# Substitutions in a minibinder against a DUF2508 domain-containing protein

The target, a DUF2508 domain-containing protein from Clostridiaceae: MNKNRILNILFENVKYTNEQREILDELERAKLEWKIASEYFEQVNEPELIDYAIYKEETAKAKFMHYLSKAKEKDIEIDYKYCLNRFSS

The starting binder: SARDAIIDRGIRLIIEALRREVGSKATPAQFADMVVFTVQRAFAEAPNLSDPRFGDKLADAAGRFAVEWGRENGVRFDPDALFADLRRLLRNAN

All structures and binding outcomes here are computed predictions, and none comes from an experiment.

1. Binder A29 has no steady contact with the target, and V35 only grazes target I6 and L10. Does A29I/V35K push the predicted affinity up or down? Up, and this becomes the running best. The binder shifts, and K35 hydrogen-bonds to the backbone of target L10, rests against F11 and forms a salt bridge with E77. I29 meets target K72, D75 and Y80, with a backbone hydrogen bond to D75. Lysine's long stem and charged tip seem suited to this mixed surface, though either substitution could be responsible.

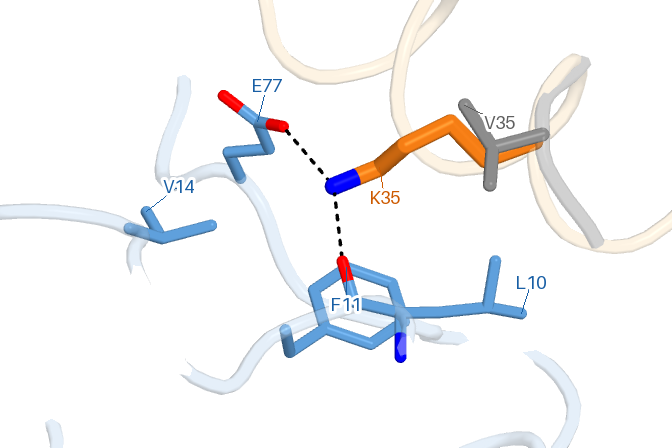
V35K near target L10, F11, V14 and E77, with the old side chain in gray, the new in orange and target residues in blue. In every panel, a dashed line is a polar contact in that particular model; some don't hold up in repeat predictions, and the text doesn't count them.

2. Binder I15 lies against target L10, while K35 engages L10, F11 and E77. How would predicted binding shift with I15A/K35R? It would weaken sharply, and no reliable placement of the binder emerges. Alanine may leave a gap beside L10, or arginine's broad tip may fit poorly despite keeping the charge.

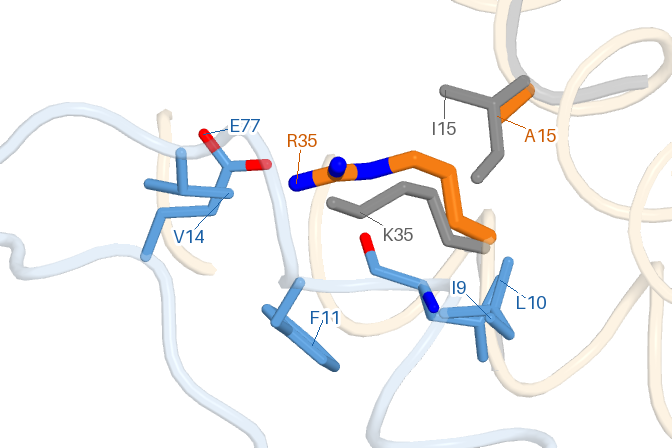
K35R and I15A with target I9, L10, F11, V14 and E77.

3. Binder R12 touches target I9 and forms a salt bridge with E12, while T27, in a loop, just brushes D75. Is R12L/T27V a predicted upgrade or downgrade? A large downgrade, leaving the binding arrangement uncertain. Leucine cannot pair with the charge of target E12, which is the more evident cost, but the loop substitution may also matter.

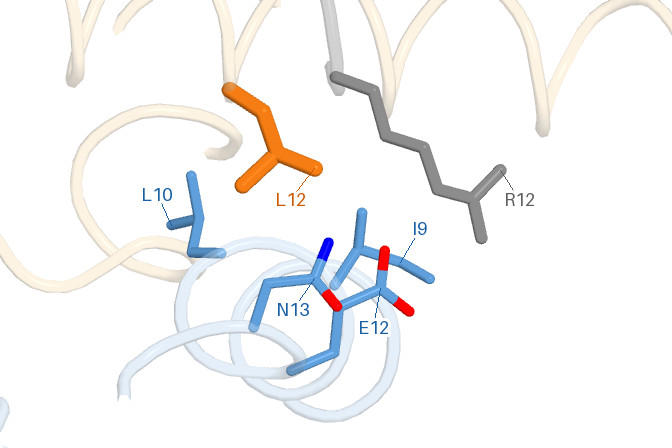
R12L with target I9, L10, E12 and N13.

4. Binder D8 forms a salt bridge with target R5 and touches I9, and K35 bridges to E77 beside L10 and F11. Does D8N/K35V improve predicted binding? No, it is a regression. N8 still touches target I9 and hydrogen-bonds to R5, but V35 scarcely reaches I6 and L10, and the binder shifts. Both substitutions give up a charge pair, which probably explains the decline.

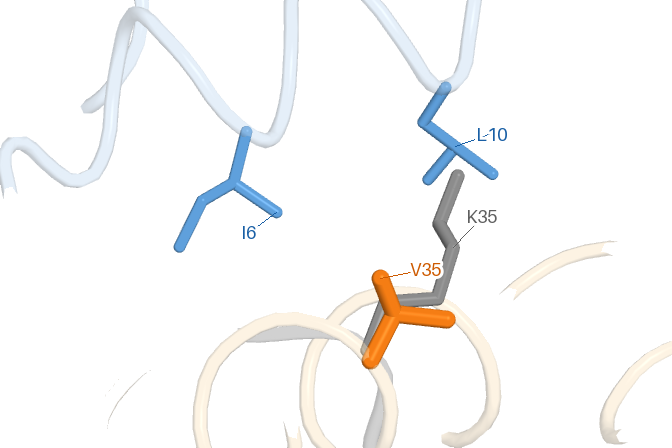
K35V with target I6 and L10.

5. Binder I29 contacts target K72, D75 and Y80, whereas Q40 hardly reaches K3. Up, down or flat: how does I29A/Q40E affect modelled binding? Up, giving a new running best. E40 lies along target K3 and forms a salt bridge with it, while the restored A29 only skims D75, I76 and Y80. The new charge pair is a plausible source of the gain, and isoleucine at 29 appears dispensable.

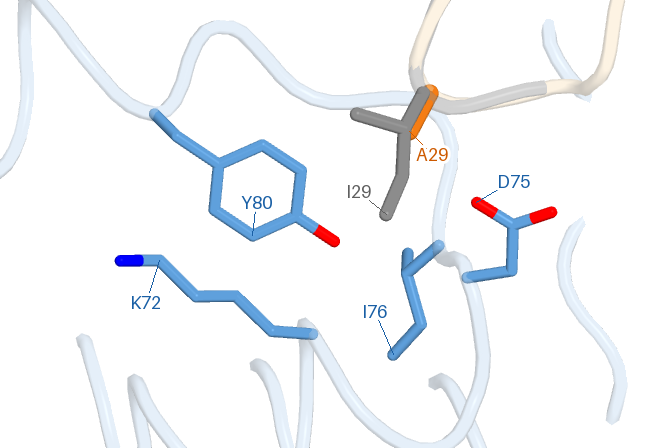
I29A with target K72, D75, I76 and Y80.

6. Binder D4 sits against target R5 in a salt bridge, and A29 lightly touches D75, I76 and Y80. Which way does D4S/A29H move the predicted affinity? Down. H29 gains a backbone hydrogen bond to target D75 and leans on Y80, but S4 nearly loses R5, and binder E40 no longer lies closely along K3. The added contacts at 29 apparently fail to offset a looser hold on the target's N-terminal end.

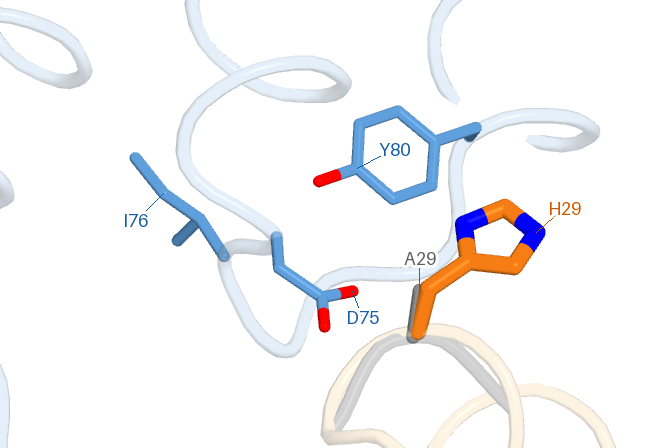
A29H with target D75, I76 and Y80.

7. Binder I11 nestles against target I6, I9 and L10, and V36 against L10, F11 and D79. What would I11V/V36K do to predicted binding? It would weaken it greatly, with no dependable model of the complex. Valine may underfill the hydrophobic patch, and lysine may bring too much length and charge beside target L10 and F11, even with D79 nearby.

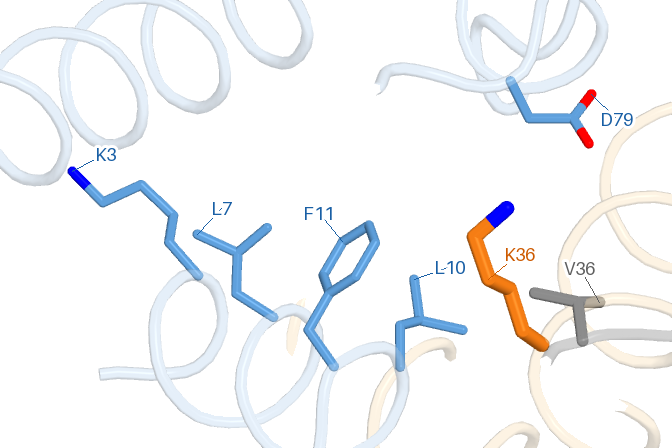
V36K with target K3, L7, L10, F11 and D79.

8. Binder D4 pairs with target R5, and E40 with K3. Is D4V/E40D an upgrade or a downgrade in the predictions? A severe downgrade, and the binder finds no convincing position. Valine removes one acid and aspartate shortens the other, so both links to these basic target residues may suffer together.

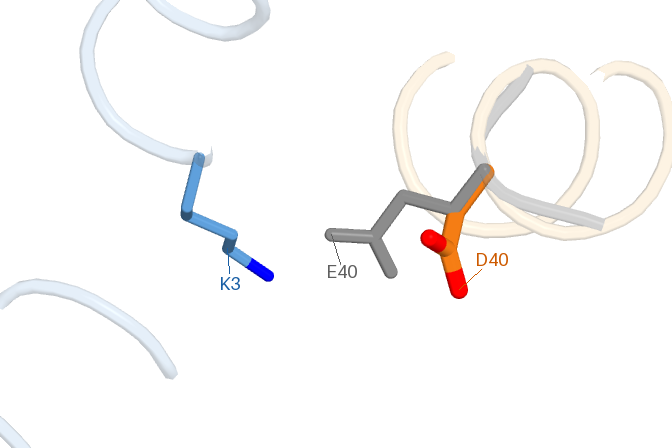
E40D with target K3.

9. Binder I11 contacts target I6, I9 and L10, and P28 rests on D75 and E77. Is I11L/P28F expected to improve binding? No, it is a major regression, with no trustworthy bound structure. Leucine branches differently from isoleucine and may fit the patch less well, or the large nonpolar ring at 28 may sit badly against the target's acidic loop.

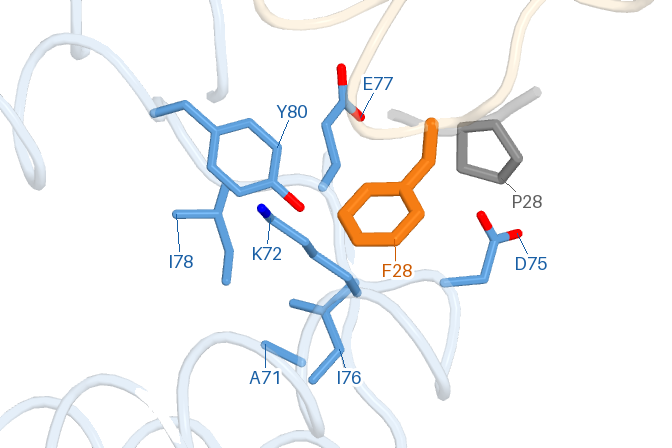
P28F with target A71, K72, D75, I76, E77, I78 and Y80.

10. Binder D4 and D8 both form salt bridges with target R5, and D8 also touches I9. Does D4N/D8M send computed binding up or down, or leave it flat? Far down, and the binder's placement becomes unclear. Neither replacement is charged, so target R5 is left without these acidic partners, a likely reason for the drop.

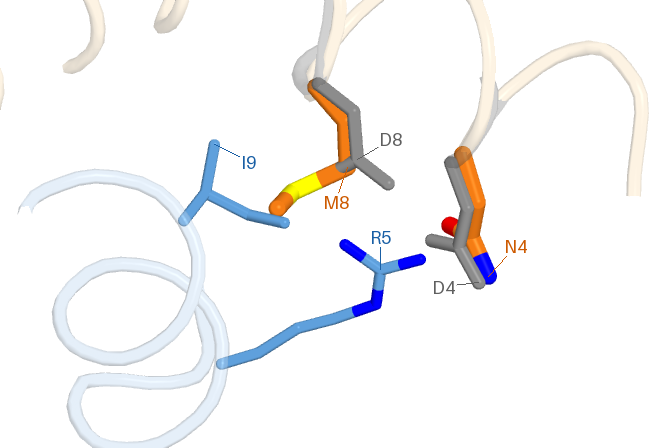
D8M and D4N with target R5 and I9.

11. Binder V36 touches target L10, F11 and D79, while E40 bridges to K3. Does V36R/E40D raise or lower the predicted affinity? It lowers it steeply, and no credible complex results. As in step 7, a long basic residue at 36 may disrupt hydrophobic packing. However, E40D also featured in the decline at step 8, so the cause remains open.

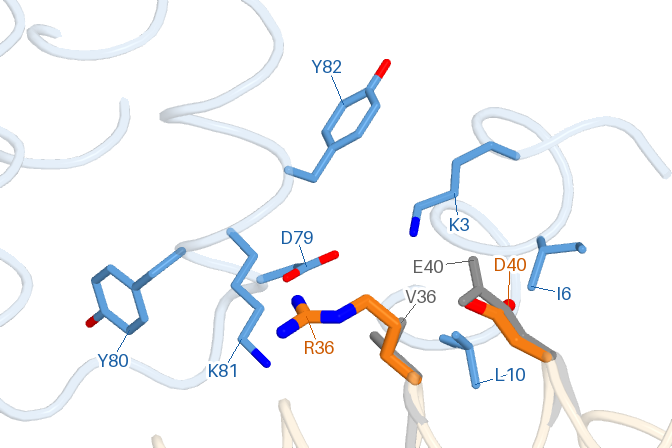
V36R and E40D with target K3, I6, L10, D79, Y80, K81 and Y82.

12. Binder T27 grazes target D75, and K35 holds L10, F11 and E77. How would modelled binding respond to T27S/K35V? It would weaken considerably. S27 makes no lasting contact, V35 only brushes target I6 and L10, and the binder shifts, with its I11 leaving L10. Much the same movement accompanied K35V in step 4, suggesting that the lysine sets the binder's position, although a cost from T27S cannot be excluded.

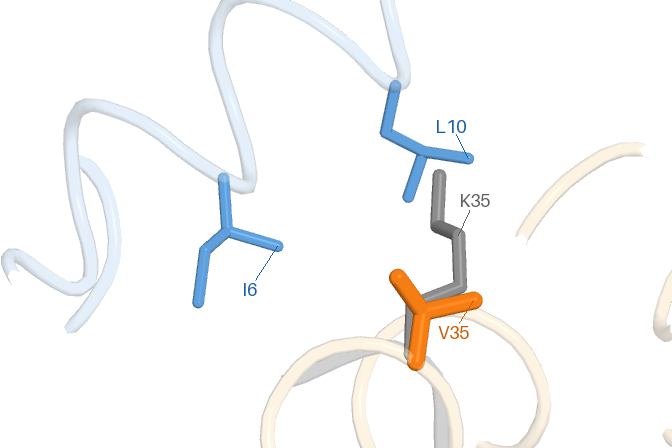
K35V with target I6 and L10.

13. Binder P28 rests on target D75 and E77, and A32 on F11, E77 and I78. For predicted binding, is P28H/A32G an upgrade or a downgrade? An upgrade, and it becomes the running best. H28 lies against target D75 with a backbone hydrogen bond, while G32 makes only faint contacts. Binder D33 trades its salt bridge with target K81 for hydrogen bonds to the backbone of Y80 and K81, and binder D4 loses its salt bridge with R5. Glycine may let the helix settle closer to the target's loop, but its effect cannot be separated from the histidine's.

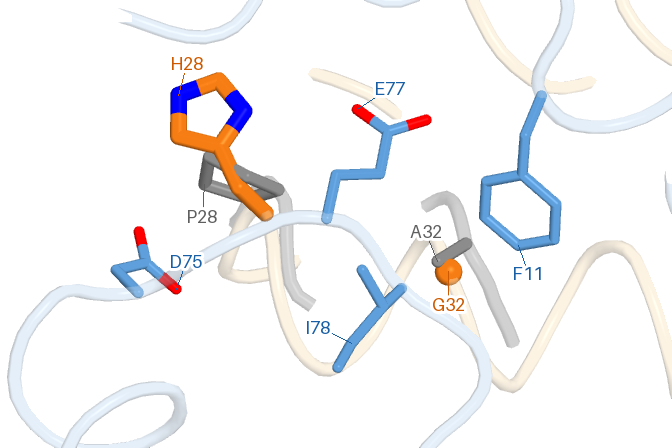
P28H and A32G with target F11, D75, E77 and I78.

14. Binder A29 now touches target D75 and Y80, with a backbone hydrogen bond to D75, and K35 still engages L10, F11 and E77. Does A29Q/K35D represent a predicted improvement? No, a large regression, with no well-defined binding position. Aspartate puts a negative charge where lysine paired with target E77, so repulsion is a likely cause, though glutamine may contribute.

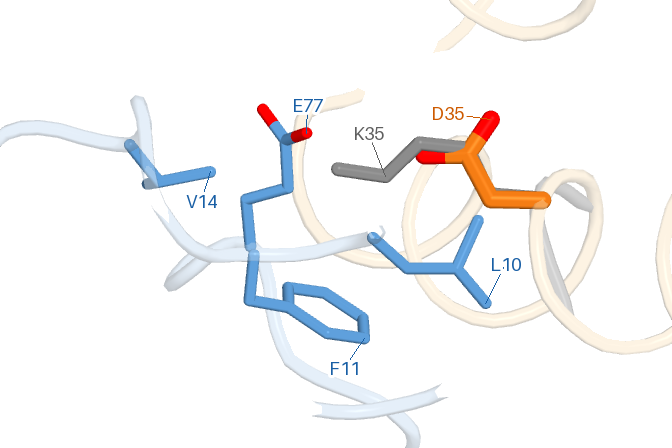
K35D with target L10, F11, V14 and E77.

15. Binder I15 contacts target L10, and A29 sits against D75 and Y80. Up, down or flat: where does I15A/A29E take predicted binding? Well down, and the complex cannot be modelled with confidence. Glutamate may be repelled by target D75. I15A also accompanied the drop in step 2, which hints that L10 needs the larger side chain, although this substitution is never tested alone.

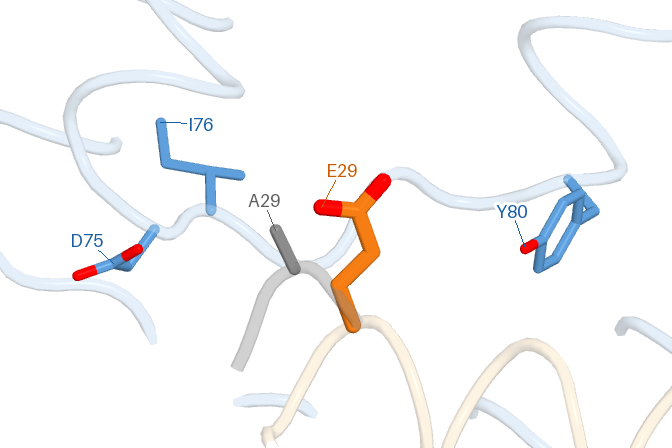
A29E with target D75, I76 and Y80.

16. In the running best, binder E40 now only grazes target K3, and F43 only grazes M1. Does E40V/F43M push the predicted affinity up or down? Neither direction, it seems, so the running best stands. V40 rests against target K3 and M43 against I6, but binder I11 loses its contacts with I6 and L10. These gains and losses may cancel, and an acid at 40 appears optional in this setting.

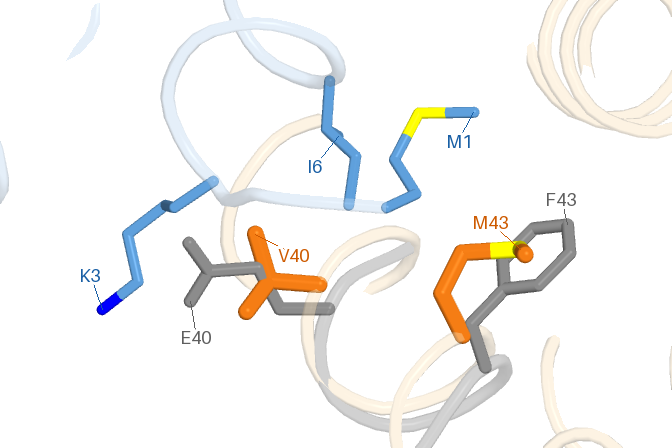
E40V and F43M with target M1, K3 and I6.

The best design overall comes from step 13. It carries P28H/A32G/V35K/Q40E, has a confidently modelled interface and is predicted to bind far better than the starting binder.

Its sequence: SARDAIIDRGIRLIIEALRREVGSKATHAQFGDMKVFTVERAFAEAPNLSDPRFGDKLADAAGRFAVEWGRENGVRFDPDALFADLRRLLRNAN

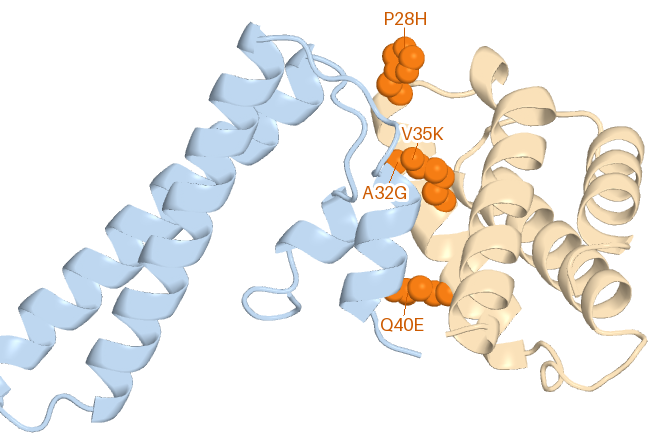
The whole final complex, with the target in pale blue, the binder in pale orange and side chains that differ from the start as orange spheres.

What does this target want from a binder? The predictions favor hydrophobic cover for target I6, L7, I9, L10 and F11, supplied by isoleucines at binder positions 11 and 15 and valines at 36 and 39. Around that patch they favor complementary charges, with binder D8 facing target R5, R12 facing E12, and K35 and R19 facing E77. Lysine at 35 has the most consistent support, since it reaches both the hydrophobic patch and the acidic loop, and every variant replacing it fares worse.

Along the target's stretch from D75 to K81, the predictions favor a close fit with backbone hydrogen bonds, provided by binder H28, A29 and D33, with a tiny glycine at 32. Positions 40 and 43 look more forgiving, accepting valine and methionine together.

The predictions argue against acids at binder 29 or 35, long basic residues at 36, smaller side chains at 11 or 15, and removing the charges that face target R5 and E12. Even the conservative I11L, K35R and E40D appear only in variants that fare far worse. Because every substitution comes paired with another, these cautions are inferences about the individual positions.